# Fitting a nanobody to a helical surface of acidic and hydrophobic residues

This site poses a mixed chemical problem. Carboxylates, which need water or polar partners, lie right beside aromatic and aliphatic side chains that favor burial, and a binder has to accommodate both. The target is a lysozyme inhibitor LprI-like N-terminal domain-containing protein from Methylobacteriaceae. All structures and outcomes here come from computation, not from laboratory measurement.

Target sequence: MRSFRAILILSAWALAAPSLAQETDRPASPAKDAAVIEACLTGKETSAQRRTCIGRVSGPCQETPDGSSTVGMMTCFDREHTVWDTLLNRAYREAMAGFDEAGKTDLKGVQQTWLKFRAQACEWPGRVYPGGTIGGPLSAECIMDQTALRALDLMTIRDSLEQR

Starting nanobody: QVQLVESGGGLVQAGDSLRLSCAASGRTSIILLMGWFRQAPGKERERVASILWRNGVTDYADSVKGRFTISRDNAKRTLYLQMNTLKPEDTAVYYCAAIRSTSPTYWGQGTQVTVSS

Here is the predicted structure of the unmutated complex.
């Protein structure tokens, strides 16, 4: 009796264990994170409705054991900030494409001023909560929220240019 | 959208203890920092204690350190303030708050605490 089928069963074991566990344990978080926020934004028409999409990555992230430490919370906010930064830059480019040269100059100037504003505006938590344990997560949330709010403002400008 | 409801206020004597509760409902997944604030008649609202919701890290105003303890129960979505060794100067309306870095703070309706000498 030739036992060729016993060899096939052993081959299936070797393929199932190593590659699947590593790939699924750390999904492509940037693409998954972006999909979460973009799915939330789909079909929302007003700035107030779109604001409900802020926190959709960072909230669940903080509910995990790794995300609940002080550093973990800051990492969770940085994950979602990365999504909003991508969306901001996209909306900025789309709005720029809709403006004439004077409008492009104005939007560029506003964006440069906004970058300076964000850098300074998110320092208040460290002044109110010195020592970093509360101030750190609040400052990280501030950076994420400011970036998200600016991305939404730029989407409103883009939409208005498209509807004119 | 977070709703906050305080309870547990009342009239007590100096030296007594009191425990305040704050029930949170609505979109509680966005809660980062919670706190207790108080406002005495004719005074500005002041911070009493704060807690990071997820990990329980706390901060206290100097006037209440060692007497008050902030805590939370995540499963019940409830914030607590244990107030020991109460003084007449602790008399105020006490407010629960959910604090975000860039949006308006969510406030409860307040609960009166009166400490008589």
């Amino acid at each position: 009796m030739r036992s060729f089928r016993a060899i096939l069963i052993l081959s299936a074991w070797a393929l199932a264990a190593p590659s699947l566990a590593q790939e699924t344990d750390r999904p492509a978080s940037p693409a998954k994170d972006a999909a979460v926020i973009e799915a939330c934004l789909t079909g929302k028409e007003t700035s107030a409705q779109r604001r409900t999409c802020i926190g959709r990555v960072s909230g669940p992230c903080q509910e995990t054991p790794d995300g609940s430490s002080t550093v973990g919370m800051m990492t969770c906010f940085d994950r979602e900030h990365t999504v909003w930064d991508t969306l901001l830059n996209r909306a900025y480019r789309e709005a720029m494409a809709g403006f004439d040269e004077a409008g492009k100059t104005d939007l560029k100037g506003v964006q440069q001023t906004w970058l300076k504003f964000r850098a300074q505006a998110c320092e208040w938590p460290g002044r109110v909560y010195p020592g970093g344990t509360i101030g750190g997560p609040l400052s990280a949330e501030c950076i994420m929220d400011q970036t998200a709010l600016r991305a939404l403002d730029l989407m409103t400008i883009r939409d208005s240019l498209e509807q004119r | 959208q977070v709703q906050l409801v305080e309870s547990g206020g009342g009239l007590v004597q100096a030296g007594d203890s009191l425990r305040l509760s704050c029930a949170a409902s609505g979109r509680t997944s966005i809660i980062l920092l919670m706190g207790w604030f108080r406002q005495a008649p004719g005074k500005e609202r002041e911070r009493v204690a704060s807690i990071l919701w997820r990990n329980g890290v706390t901060d206290y105003a100097d006037s209440v350190k060692g007497r008050f303890t902030i805590s939370r129960d995540n499963a019940k979505r409830t914030l607590y303030l244990q107030m020991n060794t109460l003084k007449p100067e602790d008399t105020a309306v006490y407010y629960c708050a959910a604090i975000r870095s860039t949006s308006p703070t969510y406030w409860g309706q307040g609960t009166q605490v009166t400490v008589s000498s």

Numbering is sequential along each chain and follows no antibody scheme. At the start, binder CDR3 meets the acids: Arg100 forms salt bridges with target Glu141 and Asp145, while Ser101 and Thr102 add hydrogen bonds. Binder Leu32, Leu33 and Leu52 cover a patch that includes target Met73, Phe77, Tyr129, Ile134 and Leu138. Each round mutates the best nanobody so far, called the reference, and is compared with it.

## Round 1

The CDR3 pair p.Ile99Val and p.Ser101Gln is far inferior by the score. In the reference, binder Ser101 hydrogen-bonds through its backbone to target Trp124 and Glu141, and through its hydroxyl to Glu141 and the Cys142 backbone. Binder Ile99 only grazes target Tyr129. The variant has no reliable binding geometry, possibly because glutamine is too long for the serine's space.

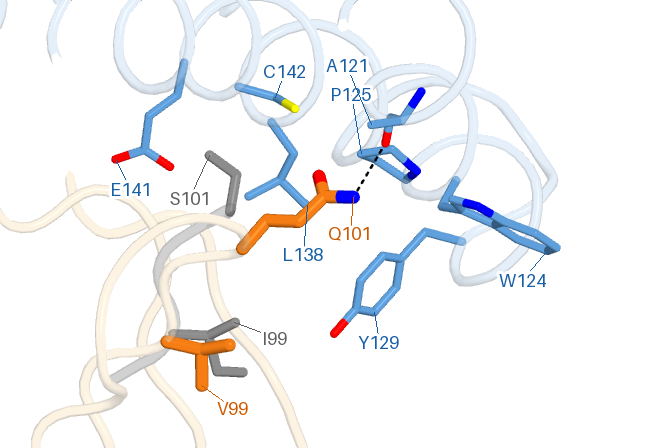
Mutations p.Ser101Gln and p.Ile99Val near target Trp124, Tyr129 and Glu141, with old side chains gray, new ones orange and target residues blue. Only one of the repeated predictions is pictured each time, with dashes for its possible hydrogen bonds; the text goes by what most predictions agree on, which may be fewer bonds.

## Round 2

Combining p.Leu33Phe, p.Thr58Ile and p.Ser101Lys is predicted to destabilize the complex severely. Binder Leu33 in CDR1 normally rests on target Tyr129 and Ile134, whereas Thr58 in CDR2 hardly reaches Ile134. The variant cannot be placed with confidence, so crowding by lysine or phenylalanine is only an inference.

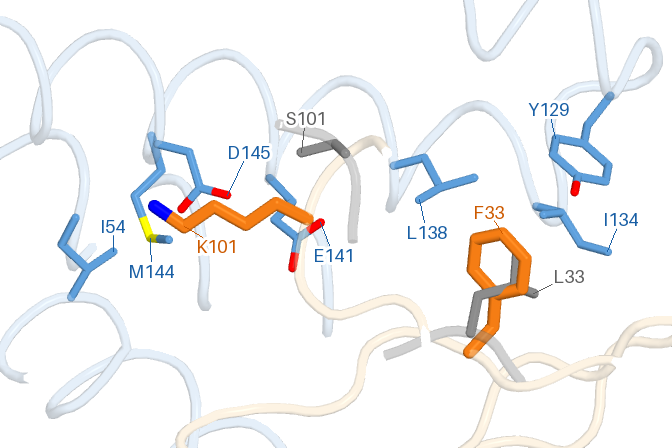
Mutations p.Ser101Lys and p.Leu33Phe, overlaid on the earlier design's pose, with target Tyr129, Ile134 and Glu141.

## Round 3

Together, p.Ser29Leu, p.Ser50Leu and p.Ser101Met are expected to hurt badly. Of these binder serines, only Ser101 is closely engaged, against target Leu138, Glu141 and Cys142. No dependable pose emerges, which suggests that a long side chain fits poorly there even when nonpolar, though the leucines may contribute.

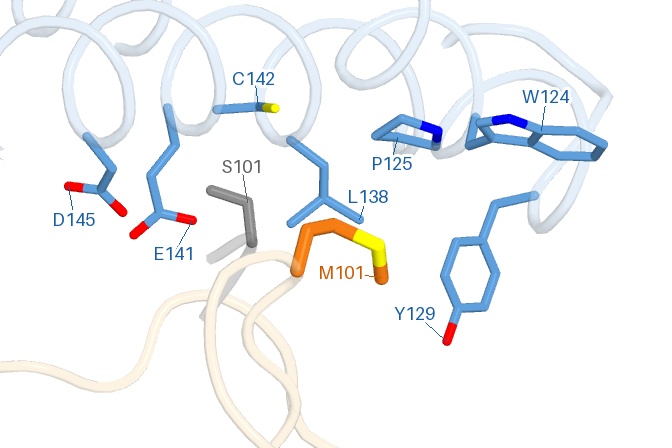
Mutation p.Ser101Met among target Trp124, Leu138, Glu141 and Cys142.

## Round 4

The variant with p.Ser29Asn, p.Thr102Ile and p.Thr105Gly is superior by the score and becomes the reference. In CDR1, Asn29 reaches target Gly59 and Glu63, where serine had no lasting contact. In CDR3, Ile102 gives up a hydrogen bond to target Asp145 and contact with Cys142, but lies against Asp145, Gln146 and now Leu149, a natural hydrophobic partner. Binder position 105 stays unengaged.

Elsewhere, binder Ser50 gains a hydrogen bond to target Tyr129, and binder Leu33 and Val57 pick up target Leu138 and Ile134. Binder Arg47, Arg54 and Asn55 lose their respective links to target Tyr129, Glu63 and Ser68. Broader packing plausibly outweighs these losses, but no single mutation can be credited.

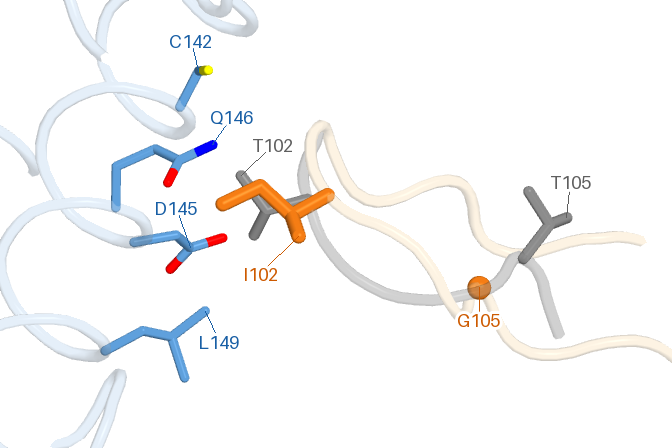
Mutations p.Thr102Ile and p.Thr105Gly with target Asp145, Gln146 and Leu149.

## Round 5

Introducing p.Asn29Asp, p.Leu33Phe and p.Asp59Leu is predicted to destabilize the complex greatly. In the reference, binder Asn29 touches target Glu63, and binder Leu33 and Asp59 both touch target Tyr129. With no trustworthy model of the variant, repulsion from Glu63 and crowding around Tyr129 both remain possible.

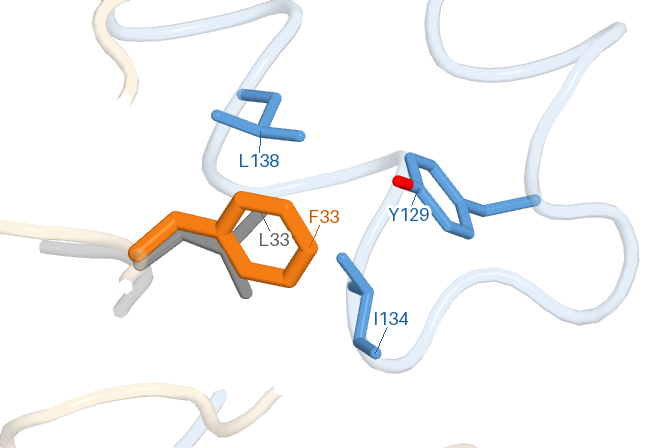
Mutation p.Leu33Phe beside target Tyr129, Ile134 and Leu138.

## Round 6

With p.Arg54Gly, p.Ser101Tyr and p.Ile102Phe, the design is far inferior by the score. Glycine removes a CDR2 side chain that lay on target Ser68 and Met73, while two rings replace the CDR3 residues facing target Cys142 and Gln146. The pose is unresolved, and excess bulk in CDR3 is one likely cause.

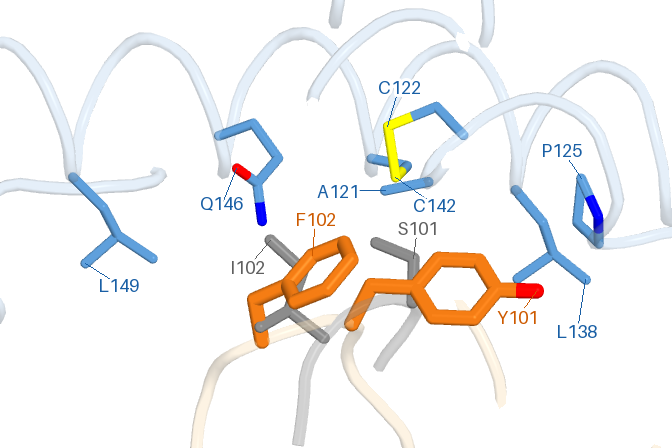
Mutations p.Ser101Tyr and p.Ile102Phe near target Leu138, Cys142, Gln146 and Leu149.

## Round 7

The pair p.Ser50Lys and p.Ser101Asp is expected to hurt a great deal. Both serines were hydrogen-bonding, Ser50 to target Tyr129 and Ser101 to target Glu141, and the variant finds no convincing placement. Aspartate is fairly short, but would presumably put one carboxylate against another.

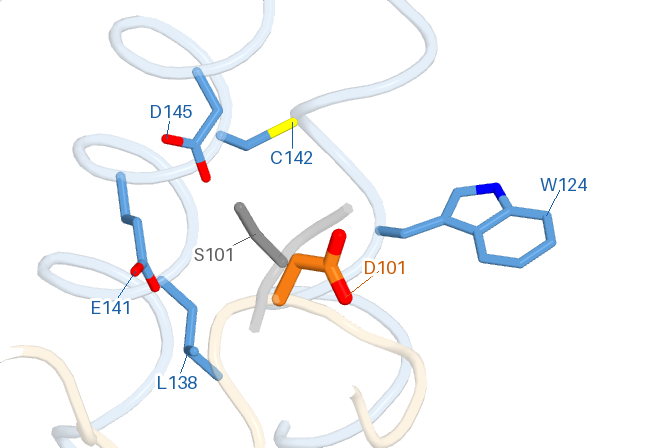
Mutation p.Ser101Asp with target Trp124, Glu141 and Asp145.

## Round 8

Making p.Arg54Gly and p.Ile102Val gives a design that is inferior by the score. Binder Gly54 only brushes target Ser68 and Met73, although neighboring Asn55 now contacts Met73. Binder Val102 touches target Cys142 but no longer Leu149. Either shortening could cost useful packing.

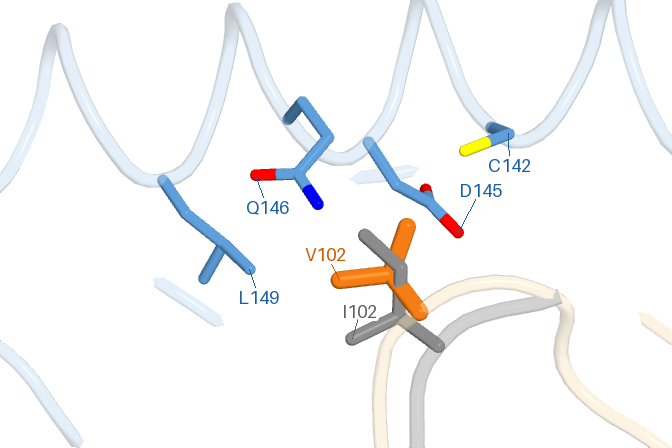
Mutation p.Ile102Val facing target Cys142, Asp145, Gln146 and Leu149.

## Round 9

The set p.Arg27Ser, p.Leu33Lys and p.Thr58Gln is predicted to destabilize the complex strongly. Binder Arg27 in CDR1 had hydrogen-bonded to the backbone of target Thr52 and Ile54, despite the like charge of target Arg56 nearby. No reliable pose remains. Serine probably cannot span that distance, and Lys33 would bring charge into a hydrophobic patch.

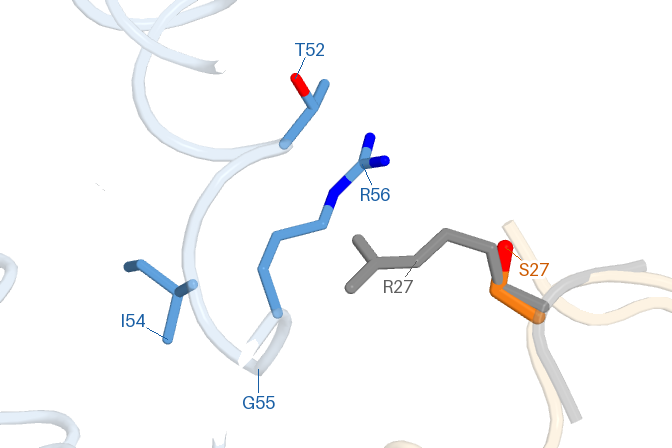
Mutation p.Arg27Ser, overlaid on the earlier design's pose, with target Thr52, Ile54 and Arg56.

## Round 10

Pairing p.Arg54Gly with p.Ile102Phe is expected to hurt. Binder position 54 again loses most of its contact with target Ser68 and Met73. Binder Phe102 keeps target Gln146 and Leu149 but loses Asp145, so a ring may follow this helix less closely than isoleucine does.

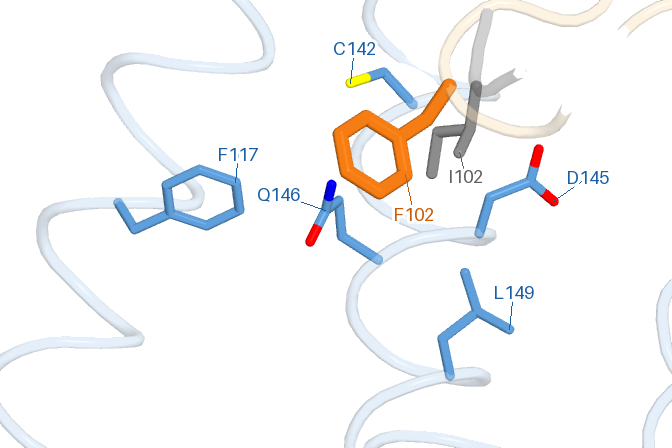
Mutation p.Ile102Phe near target Phe117, Asp145, Gln146 and Leu149.

## Round 11

The combination p.Leu32Ile, p.Arg54Gly and p.Arg100Ser is far inferior by the score. Binder Leu32 had nestled among target Phe77, Pro137, Leu138 and Glu141, while binder Arg100 paired with target Glu141 and Asp145. Losing that charge pairing is a plausible cause, but three mutations and an uncertain pose leave the question open.

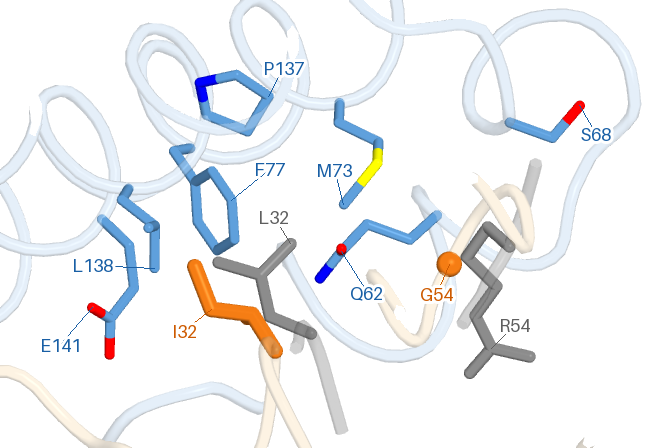
Mutations p.Leu32Ile and p.Arg54Gly with target Ser68, Met73, Phe77 and Leu138.

## Round 12

Here p.Asn29Asp and p.Arg54Gly are predicted to destabilize the complex. Binder Asp29 keeps target Gly59 but loses Glu63, consistent with charge repulsion, and binder Gly54 makes little contact. Hydrogen bonds from binder Arg27 to target Ile54 and from binder Ser50 to target Tyr129 also disappear. A new salt bridge between binder Arg77 and target Glu63 apparently cannot compensate.

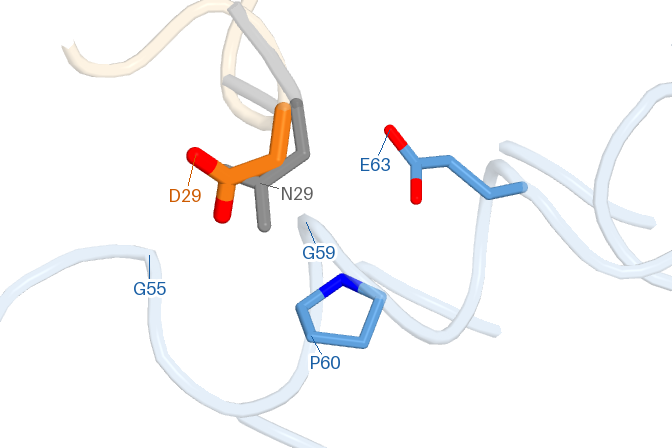
Mutation p.Asn29Asp beside target Gly59, Pro60 and Glu63.

## Round 13

Two conservative mutations, p.Asp59Glu and p.Ile99Val, are expected to hurt. In CDR2, Asp59 sat against target Tyr129, whereas Glu59 only skims Tyr129 and Ile134. Binder position 99 remains marginal. Binder Arg54 regains its salt bridge to target Glu63, but binder Asn29 and Val57 lose target Glu63 and Ile134, suggesting a looser fit overall.

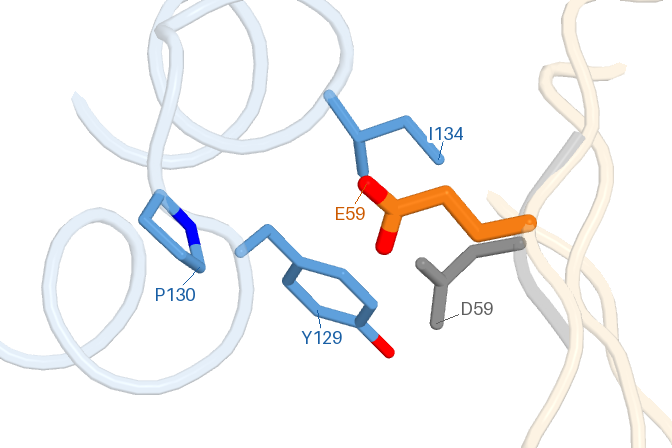
Mutation p.Asp59Glu near target Tyr129, Pro130 and Ile134.

## Round 14

A design carrying p.Leu32Tyr and p.Val57Pro is far inferior by the score. Binder Leu32 had occupied the patch around target Phe77, and binder Val57 had covered target Thr133 and Ile134. The variant has no well-defined pose. Tyrosine may overfill the patch, or proline may distort CDR2.

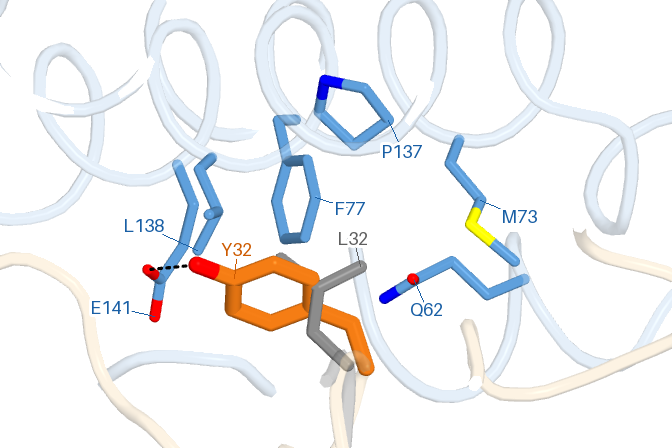
Mutation p.Leu32Tyr among target Met73, Phe77, Pro137 and Leu138.

## Round 15

Applied together, p.Asn29Asp and p.Ile102Phe are predicted to destabilize the complex. Binder Asp29 loses target Glu63 and merely grazes Gly55 and Gly59, while binder Phe102 retains only target Leu149. The thinner packing seems to outweigh a restored salt bridge from binder Arg54 to target Glu63.

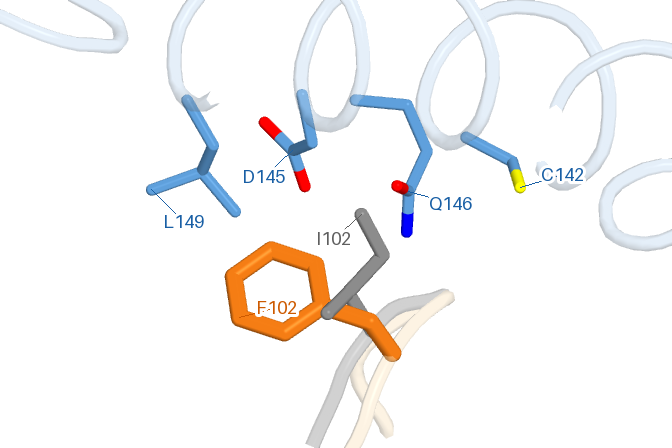
Mutation p.Ile102Phe with target Cys142, Asp145, Gln146 and Leu149.

## Round 16

The CDR3 pair p.Ser101Ala and p.Ser103Pro is predicted to stabilize the complex, and both mutations join the reference. Binder Ala101 keeps the backbone hydrogen bonds to target Trp124 and Glu141 and still fits against Leu138 and Cys142. The hydroxyl's bonds are gone, as is the contact of binder Leu33 with target Leu138.

Small size therefore seems to matter more at position 101 than the hydroxyl does. Binder Pro103 makes no lasting target contact but might stiffen the loop. The contacts alone do not explain the gain, and neither mutation is tested separately.

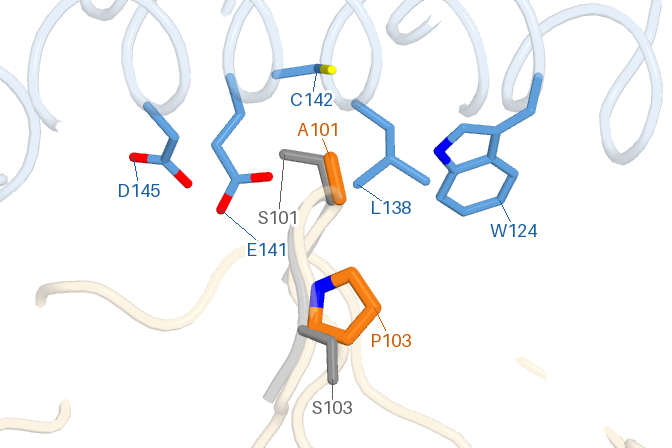
Mutations p.Ser101Ala and p.Ser103Pro with target Trp124, Leu138, Glu141 and Cys142.

## Round 17

Adding p.Ser50Ala and p.Ile102Phe is expected to hurt severely. Binder Ala50 lacks the hydroxyl that bonded to target Tyr129, and binder Phe102 trades target Asp145 for Leu149. Binder Asn29 also loses target Gly59 and Glu63, hinting at a shift across the interface.

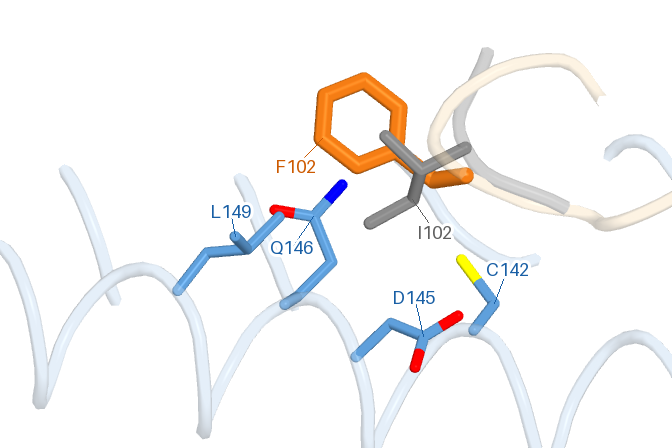
Mutation p.Ile102Phe alongside target Asp145, Gln146 and Leu149.

## The resulting design

The best design is that of round 16, carrying p.Ser29Asn, p.Ser101Ala, p.Thr102Ile, p.Ser103Pro and p.Thr105Gly. It is far superior to the start by the score, and its interface is predicted with moderate confidence.

Final sequence: QVQLVESGGGLVQAGDSLRLSCAASGRTNIILLMGWFRQAPGKERERVASILWRNGVTDYADSVKGRFTISRDNAKRTLYLQMNTLKPEDTAVYYCAAIRAIPPGYWGQGTQVTVSS

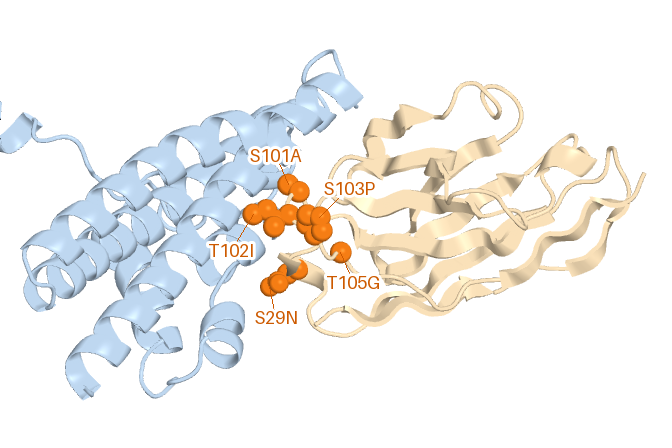
The whole final complex, with the target pale blue, the binder pale orange and side chains that differ from the start as orange spheres.

## What this target wants

Because mutations come in groups, each positional preference is an inference. In CDR3, the predictions favor Arg100 against target Glu141 and Asp145, a very small residue at 101 whose backbone can reach target Trp124 and Glu141, and isoleucine at 102. Binder Pro103 and Gly105 accompany the gains without steady target contact.

Elsewhere, they favor binder leucines at 32 and 33 on the hydrophobic patch, neutral Asn29 beside target Glu63, and Ser50 and Asp59 at target Tyr129. They also favor keeping binder Val57 on target Ile134, along with the long reach of binder Arg27 and Arg54.

The changes to avoid, by these predictions, are bulk or charge at binder position 101, aromatic rings at 32, 33 or 102, an acid at 29, and glycine at 54.